# Substitutions in a minibinder against ATPase P

The target is ATPase P from Bacillota, possibly a single domain of it: MLTIDIPGWKVLNLSTLVFDYNGTLALDGRISVSTREYIRALAKKFTIHILTSDTFGSVAQECADLPVTIKKLESEKHTQEKAEYLKHLGTGKIVAVGNGANDKLMFETADLSIAIIGPEGCSPETLLRADIAVKKIEDAFELLFNPKRLIATLRR

The starting binder is a 90-residue minibinder: GESAFSRLLIISEDGEVIPIRLPVSEGREPSEDDRYEAINLRAEIMRKVAEAREAGESAGEALAVLRRRLEEARSPAAALEALREAARRL

Backbone model:
Amino acid sequence: MLTIDIPGWKVLNLSTLVFDYNGTLALDGRISVSTREYIRALAKKFTIHILTSDTFGSVAQECADLPVTIKKLESEKHTQEKAEYLKHLGTGKIVAVGNGANDKLMFETADLSIAIIGPEGCSPETLLRADIAVKKIEDAFELLFNPKRLIATLRR
Amino acid sequence: GESAFSRLLIISEDGEVIPIRLPVSEGREPSEDDRYEAINLRAEIMRKVAEAREAGESAGEALAVLRRRLEEARSPAAALEALREAARRL
Repeated sequence: MLTIDIPGWKVLNLSTLVFDYNGTLALDGRISVSTREYIRALAKKFTIHILTSDTFGSVAQECADLPVTIKKLESEKHTQEKAEYLKHLGTGKIVAVGNGANDKLMFETADLSIAIIGPEGCSPETLLRADIAVKKIEDAFELLFNPKRLIATLRR
Repeated sequence: GESAFSRLLIISEDGEVIPIRLPVSEGREPSEDDRYEAINLRAEIMRKVAEAREAGESAGEALAVLRRRLEEARSPAAALEALREAARRL
């Protein structure tokens, strides 16, 4: 768990990380060695959830050695389904990380939202709803390990 | 060859390792739904073990039962039921 007092904004009590898979944690369906190491370290302080629409079944193999929970998106309305999943987990403690247009509602639902402006780009609707944006997934991990960076950026 | 599920482990605070393997049954691989469930049950069990430790309670008996049942399991269904029982017990 990570407690952060951000002056002029709010106190965050973060215990749950929710990552979109493609375009966020994975590139071309694969999770790098570096990303795996960050996930294992974060799992010591956070409960980690991965959202996927994996219709071909490859995500289970890729994530089998990671300390994560996988939510397979079941409906055609992924935007709503992602937000409902966050509500099911319980608001007040959630970081959401994503890049796609269908992340916009989960960003509104999360207590901290991080947009990734990576090789696949980032939807403007989702970017405008993010609390903070970074260029690569490793930078998002580093924000969680170095909360002074979050404070400096988000304080009012 | 090497299966992604040969790496799925439960590790106790004492460093004991409980491998989670979904056996091949009648020459067929476990389904993708079986694999998702195993991954998610592992996550639930590890979270509950951590919560029990925070509460000053032991998870050792539940994990010992789980180890024995996983070693005896001859099907994905049997392995998943062992995991479900461990999660319920914790």

Every structure and outcome here comes from computational prediction, and none has been measured in an experiment.

## p.Glu32His/p.Ala43Gly/p.Arg47Tyr

Carrying p.Glu32His/p.Ala43Gly/p.Arg47Tyr, the binder is predicted to attach less firmly than its parent, meaning the best design so far. All three positions lie in the binder's first helix, where Glu32 rests against target Gly57, Ala43 grazes target Val68 and Thr69, and Arg47 just reaches target Thr47. The mutant has no reliable placement on the target and is dropped. Glycine may loosen the helix, but its effect cannot be separated from the others.

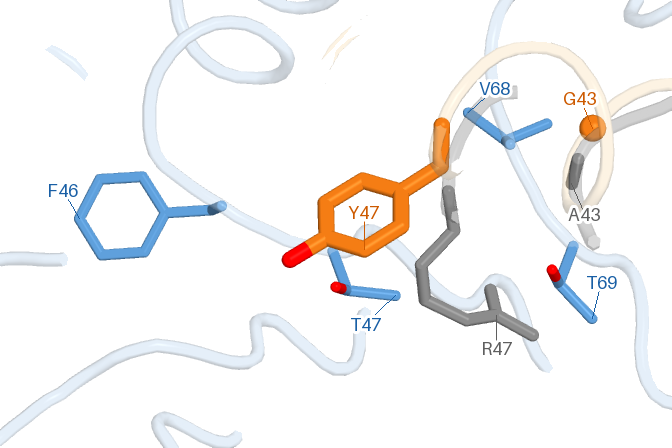
The sites of p.Ala43Gly/p.Arg47Tyr, with old side chains in gray, new ones in orange, and target Phe46, Thr47, Val68 and Thr69 in blue. In every panel, a dashed line is a polar contact in that particular model; a bond that most other predictions lack is treated as absent in the text.

## p.Tyr36His

Against the parent, p.Tyr36His gives weaker predicted binding. Tyr36, in the same helix, forms a hydrogen bond with target Asp54 and lies against target Ala60, Ile70 and Lys72. With histidine, the binding arrangement becomes uncertain. The smaller, more polar ring probably cannot both cover this patch and reach the aspartate, so tyrosine stays.

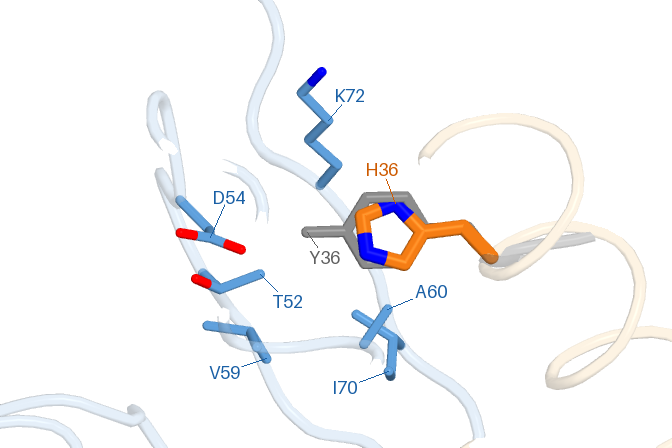
The p.Tyr36His substitution, overlaid on the parent's pose, near target Asp54, Ala60, Ile70 and Lys72.

## p.Leu8Ala

Modelled binding after p.Leu8Ala is better than that of the parent. Leucine and alanine at this loop position both only brush target Ala64, so the contacts do not explain the gain. A smaller side chain may let the loop settle more easily. This mutant becomes the parent.

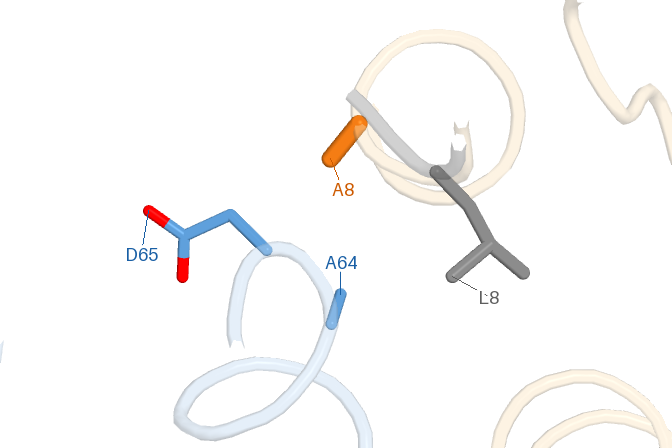
The p.Leu8Ala substitution beside target Ala64 and Asp65.

## p.Leu9Val/p.Tyr36Ile/p.Ile39Glu

Incorporating p.Leu9Val/p.Tyr36Ile/p.Ile39Glu is expected to reduce affinity sharply. Leu9, in the binder's first strand, makes no lasting contact, whereas Ile39 in the helix sits on target Ala60, Ala64 and Ile70. No convincing complex emerges, and the parent stays. Glutamate would bring a charge onto that nonpolar patch, and isoleucine at 36 cannot hydrogen-bond to target Asp54; either could contribute.

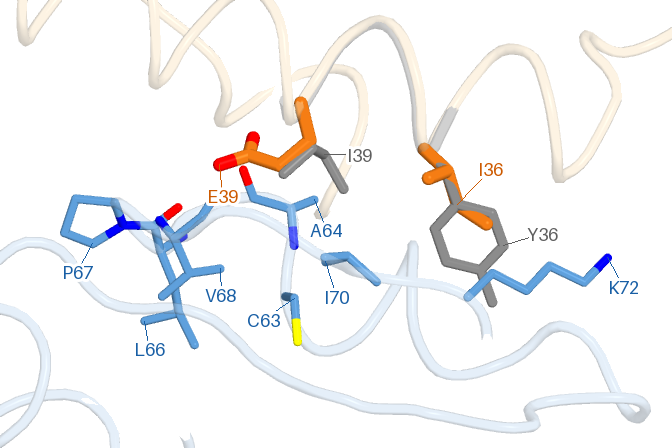
The p.Tyr36Ile/p.Ile39Glu substitutions, overlaid on the parent's pose, near target Ala64, Ile70 and Lys72.

## p.Leu9Tyr/p.Ile39Val/p.Arg42Tyr

Given p.Leu9Tyr/p.Ile39Val/p.Arg42Tyr, the binder is predicted to bind far worse. In the parent, helix residue Arg42 donates hydrogen bonds to the backbone of target Ala64 and Leu66. Tyrosine is unlikely to reproduce these, and valine at 39 offers less surface to the nonpolar patch. These are inferences, since the mutant cannot be placed with confidence and strand position 9 changes too. It is set aside.

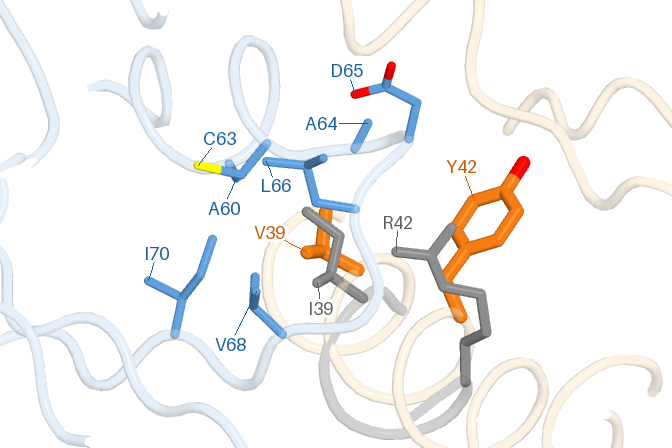
The p.Ile39Val/p.Arg42Tyr substitutions near target Ala60, Ala64, Leu66 and Ile70.

## p.Ser25Glu

With p.Ser25Glu, the binder is expected to hold the target less firmly. Neither serine nor glutamate at this loop position keeps a contact with the target, so the interface offers no explanation. The parent is unchanged.

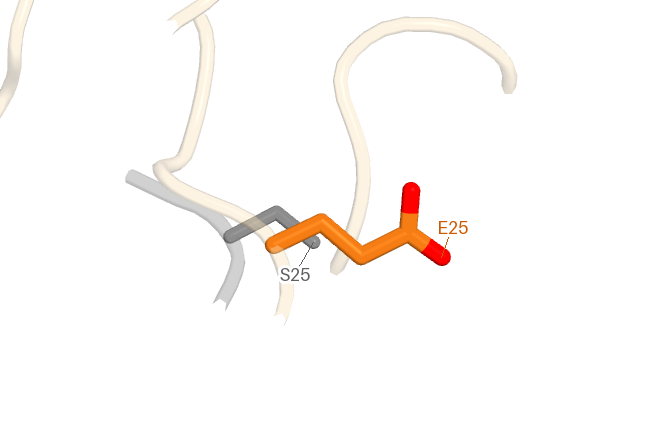
The p.Ser25Glu substitution, with no target residue close enough to draw.

## p.Ala4Pro/p.Ser6Glu/p.Ile10Leu

Compared with the parent, p.Ala4Pro/p.Ser6Glu/p.Ile10Leu is computed to bind more strongly. In the binder's N-terminal loop, Ala4 lightly touches target Gln61, and Pro4 skims target Ala64 as well. Loop position 6 and strand position 10 have no steady contact before or after. Proline may stiffen the loop in a useful shape, although no single substitution can take the credit. All three are carried forward.

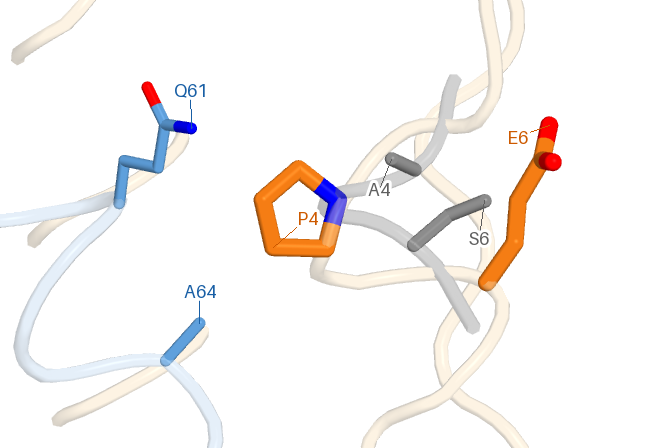
The p.Ala4Pro/p.Ser6Glu substitutions with target Gln61 and Ala64.

## p.Asn40Met/p.Arg42Ile/p.Met46Ile

Predicted binding after p.Asn40Met/p.Arg42Ile/p.Met46Ile is far worse than the parent's. Along the binder helix, Asn40 lies against target Thr69 and Ile70 and hydrogen-bonds to the latter's backbone, Arg42 also bonds to the target backbone, and Met46 grazes target Pro67. The mutant finds no dependable pose and is discarded. Its nonpolar side chains cannot donate those hydrogen bonds, a plausible reason for the loss.

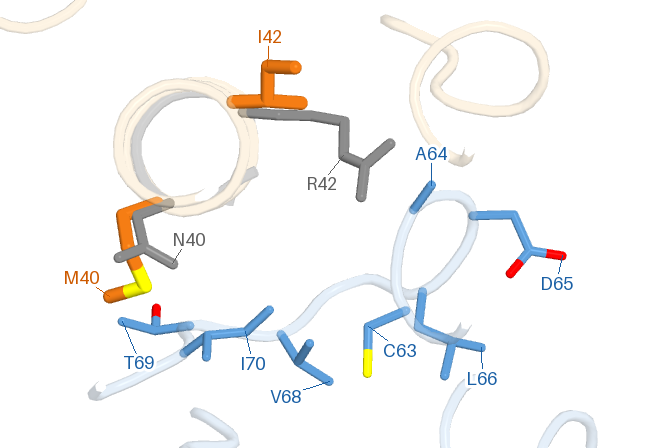
The p.Asn40Met/p.Arg42Ile substitutions, overlaid on the parent's pose, near target Ala64, Leu66, Thr69 and Ile70.

## p.Arg35Pro

Introducing p.Arg35Pro greatly reduces predicted affinity. Both residues make only glancing contact with target Ala60, but contacts shift elsewhere. Binder Phe5 loses its packing against target Ala64, as does Asn40 against target Ile70, while Ile39 gains target Cys63 and Arg42 gains target Asp65. Binder Glu32 also leaves the like-charged target Asp54. Proline lacks the backbone hydrogen that a helix relies on, so it probably distorts the segment that presents Tyr36. Arginine stays.

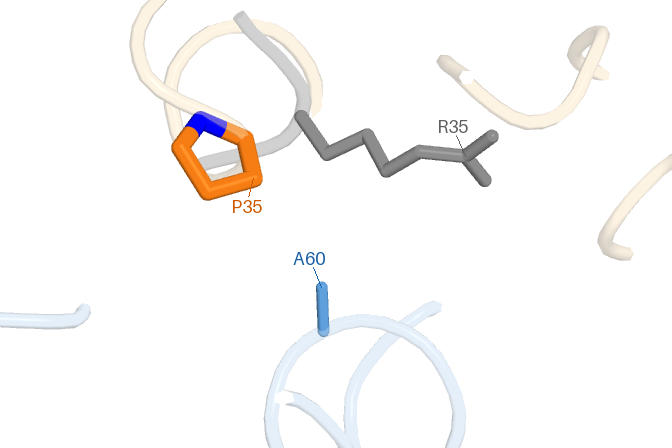
The p.Arg35Pro substitution beside target Ala60.

## p.Glu32Tyr/p.Asn40Gly/p.Arg47Gln

If the binder receives p.Glu32Tyr/p.Asn40Gly/p.Arg47Gln, it is expected to bind much worse. Replacing Glu32 removes a negative charge near target Asp54, and Arg47 has only a faint contact with target Thr47 to lose. Glycine at 40, however, removes the side chain that bonds to the backbone of target Ile70 and may weaken the helix, perhaps outweighing any electrostatic relief. The mutant's position on the target is unresolved, and it is not kept.

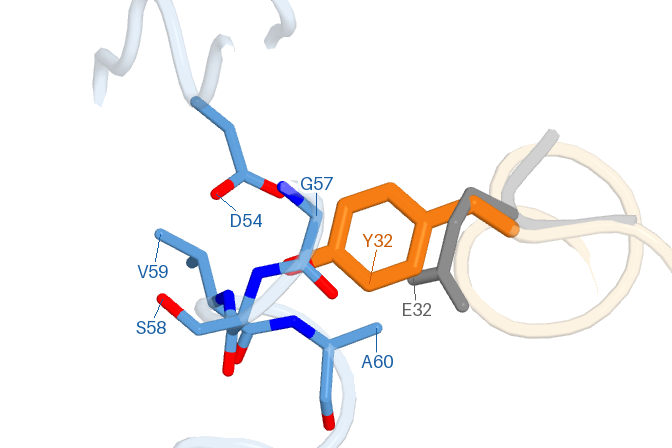
The p.Glu32Tyr substitution, overlaid on the parent's pose, near target Asp54, Gly57 and Ala60.

## p.Pro4Gly/p.Arg35Leu/p.Asn40Phe

Carrying p.Pro4Gly/p.Arg35Leu/p.Asn40Phe, the binder is modelled as attaching far less firmly. Pro4 only brushes target Gln61 and Ala64, and Arg35 target Ala60, so the most substantial contacts at stake belong to Asn40. Phenylalanine is bulkier and cannot make its hydrogen bond, while glycine may slacken the loop. No trustworthy pose is available to distinguish these causes, and the parent stands.

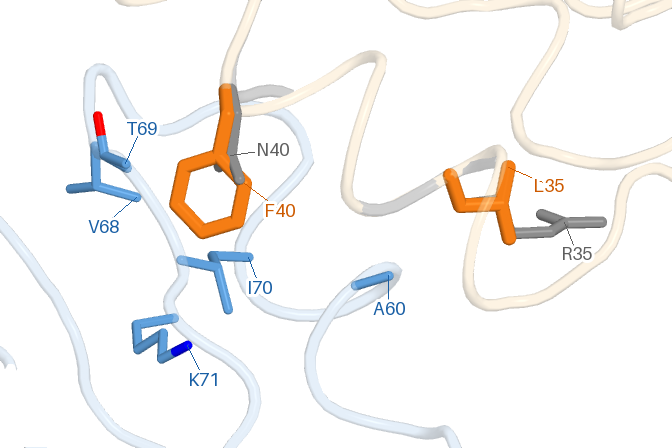
The p.Arg35Leu/p.Asn40Phe substitutions, overlaid on the parent's pose, near target Ala60, Thr69 and Ile70.

## p.Ala8Gln/p.Tyr36His/p.Ile39Phe

Relative to the parent, p.Ala8Gln/p.Tyr36His/p.Ile39Phe is predicted to bind more weakly. Gln8 grazes target Ala64 just as alanine does. His36 gives up tyrosine's packing and its bond to target Asp54, instead meeting target Phe56 and bonding to the backbone of target Ile70. Phe39 keeps target Ala60 and Ile70 but trades target Ala64 for Phe56 and Cys63.

Elsewhere, binder Pro4, Glu32 and Ala43 gain contacts, while Phe5 and Asn40 lose packing against target Ala64 and Ile70, respectively. The rearranged interface apparently does not repay what it loses, and the mutant is dropped.

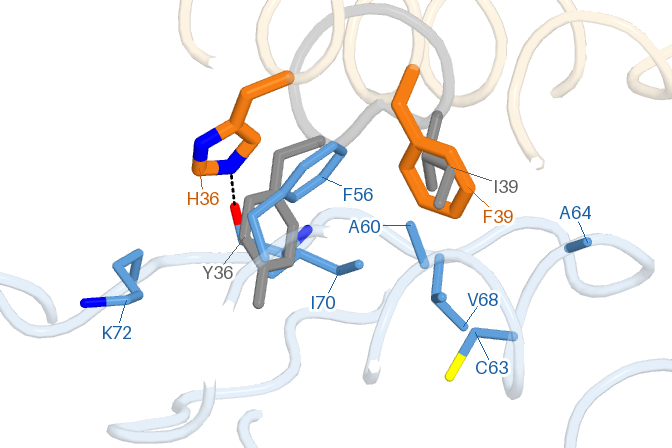
The p.Tyr36His/p.Ile39Phe substitutions near target Phe56, Ala60, Cys63 and Ile70.

## p.Leu9Arg

Computed binding after p.Leu9Arg is on par with that of the parent. Neither side chain at this strand position engages the target steadily. Binder Ile39 picks up a contact with target Cys63 without evident benefit, and the parent is retained.

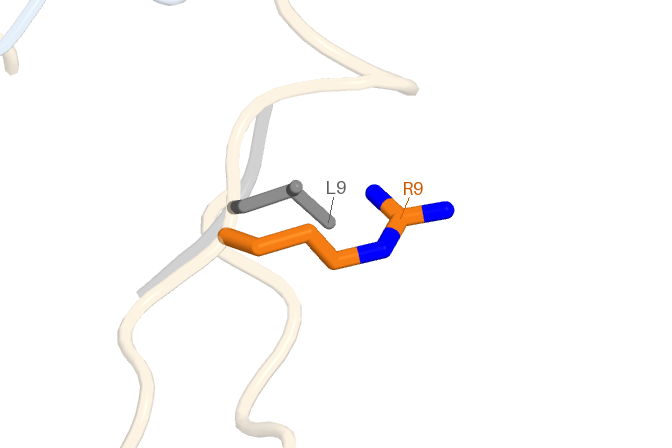
The p.Leu9Arg substitution, with no target residue near enough to show.

## p.Leu9Arg/p.Ile20Val/p.Ser25Glu

Incorporating p.Leu9Arg/p.Ile20Val/p.Ser25Glu is predicted to boost affinity. Strand position 9 and loop positions 20 and 25 make no lasting target contact in either design. New packing appears elsewhere: binder Phe5 meets target Gln61, and binder Arg7 and Arg42 both meet target Asp65, which suggests an indirect adjustment of the fit.

Alone, p.Leu9Arg is neutral and p.Ser25Glu is unfavorable in an earlier parent. Since p.Ile20Val has no test of its own, the gain could come from it or from the combination. This mutant becomes the parent.

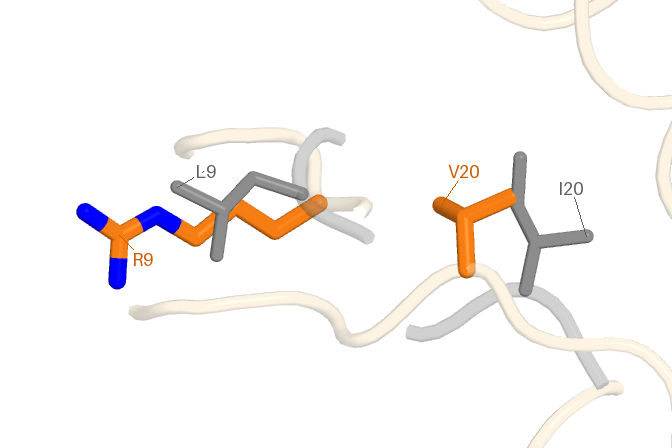
The p.Leu9Arg/p.Ile20Val substitutions, with no target residue close enough to draw.

## p.Arg7Lys/p.Tyr36Glu/p.Ile39Tyr

Given p.Arg7Lys/p.Tyr36Glu/p.Ile39Tyr, the binder is expected to bind far worse. Loop residue Arg7 forms a salt bridge with target Asp65, though it also lies near the like-charged target Arg36. Lysine preserves the charge, so the helix changes look more suspect: glutamate replaces binder Tyr36 with an acid near target Asp54, and tyrosine may crowd the patch that Ile39 occupies. The mutant yields no credible complex and is rejected.

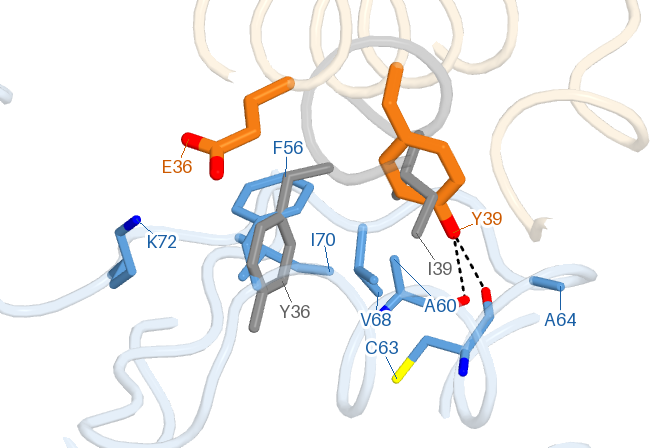
The p.Tyr36Glu/p.Ile39Tyr substitutions near target Ala60, Ala64, Ile70 and Lys72.

## p.Ile39Arg

Bearing p.Ile39Arg, the binder is predicted to attach much less firmly. Isoleucine fits against the nonpolar side chains of target Ala60, Ala64 and Ile70, whereas the arginine mutant has no well-defined pose. This single substitution shows how sensitive the position is, probably because a long, charged side chain is costly to bury there. Isoleucine stays.

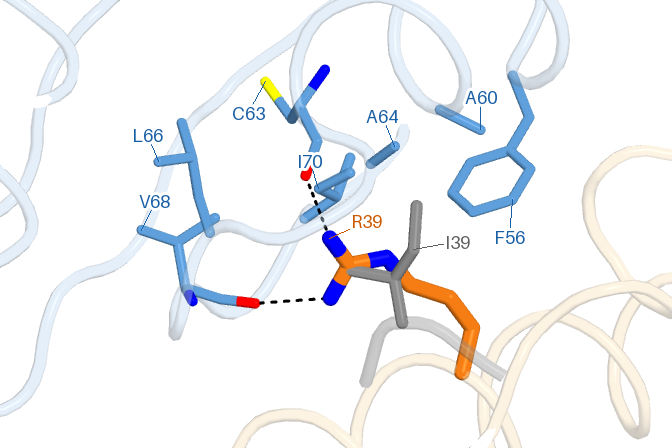
The p.Ile39Arg substitution near target Ala60, Cys63, Ala64 and Ile70.

## p.Pro4Arg/p.Arg42Asn/p.Ala43Val

Set against the parent, p.Pro4Arg/p.Arg42Asn/p.Ala43Val gives far weaker modelled binding. In this parent, Pro4 rests on target Gln61, Ala43 on target Val68, and Arg42 bonds to the backbone of target Ala64 and Leu66. Asparagine may be too short for those bonds, valine too bulky at 43, and arginine too flexible at 4. The mutant cannot be positioned reliably, so the cause remains open, and it is not kept.

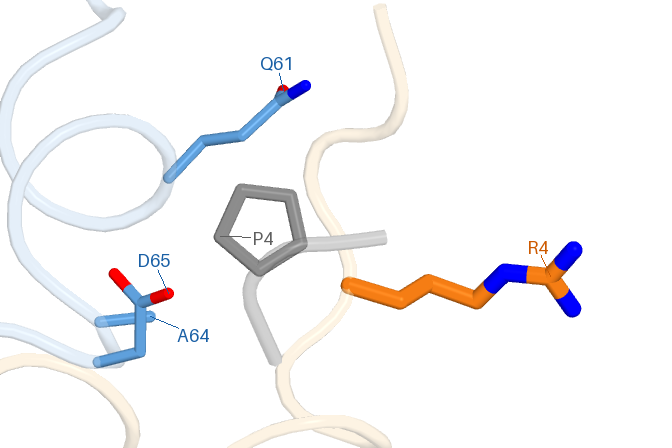
The p.Pro4Arg substitution, overlaid on the parent's pose, near target Gln61, Ala64 and Asp65.

## p.Asn40Leu

Predicted binding after p.Asn40Leu falls far below the parent's. Asn40 touches target Thr69 and hydrogen-bonds to the backbone of target Ile70; with leucine, no clear binding mode remains. Leucine is similar in size and shape but has no amide, which points to the hydrogen bond as the important feature. The mutants containing methionine, glycine or phenylalanine here fit that reading, and asparagine stays.

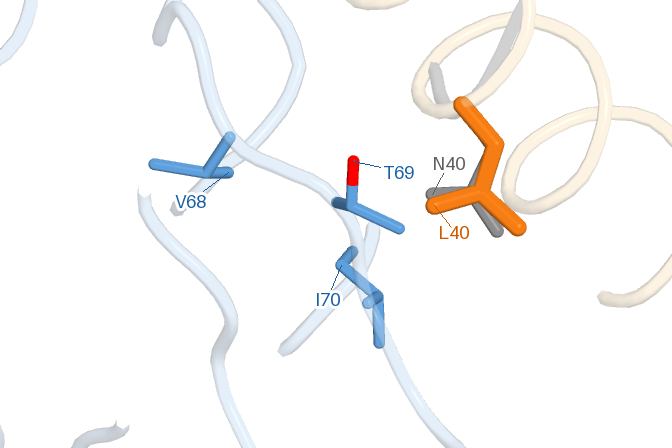
The p.Asn40Leu substitution, overlaid on the parent's pose, near target Val68, Thr69 and Ile70.

## The resulting design

The best design carries p.Ala4Pro/p.Ser6Glu/p.Leu8Ala/p.Leu9Arg/p.Ile10Leu/p.Ile20Val/p.Ser25Glu and is predicted to bind far better than the starting binder, with a confidently modelled interface.

Its sequence is: GESPFERARLISEDGEVIPVRLPVEEGREPSEDDRYEAINLRAEIMRKVAEAREAGESAGEALAVLRRRLEEARSPAAALEALREAARRL

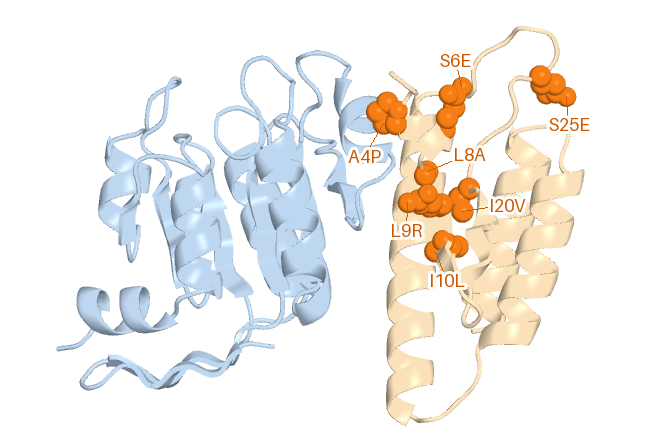
The whole final complex, with the target in pale blue, the binder in pale orange, and side chains that differ from the start as orange spheres.

## What this target wants from a binder

The predictions favor an intact helix that combines nonpolar packing with well-placed hydrogen bonds. Binder position 36 suits tyrosine, which covers target Val59, Ala60, Ile70 and Lys72 while bonding to target Asp54. Position 39 suits isoleucine against target Ala60, Ala64 and Ile70, and position 40 suits asparagine, whose amide reaches the backbone of target Ile70. Single substitutions support all three preferences. Arginine at 42, bonding to the backbone of target Ala64 and Leu66, also appears favored, although it is only ever replaced alongside other residues.

Around this core, binder Ala43 and Met46 meet target Val68 and Pro67, and the N-terminal loop adds packing through Pro4 and Phe5 and a salt bridge from Arg7 to target Asp65. The predicted gains all come from substitutions in the loops and first strand, at positions with little or no direct contact. The predictions therefore favor varying those surroundings while avoiding proline at 35, the loss of tyrosine at 36, a charge at 39 and nonpolar replacements at 40.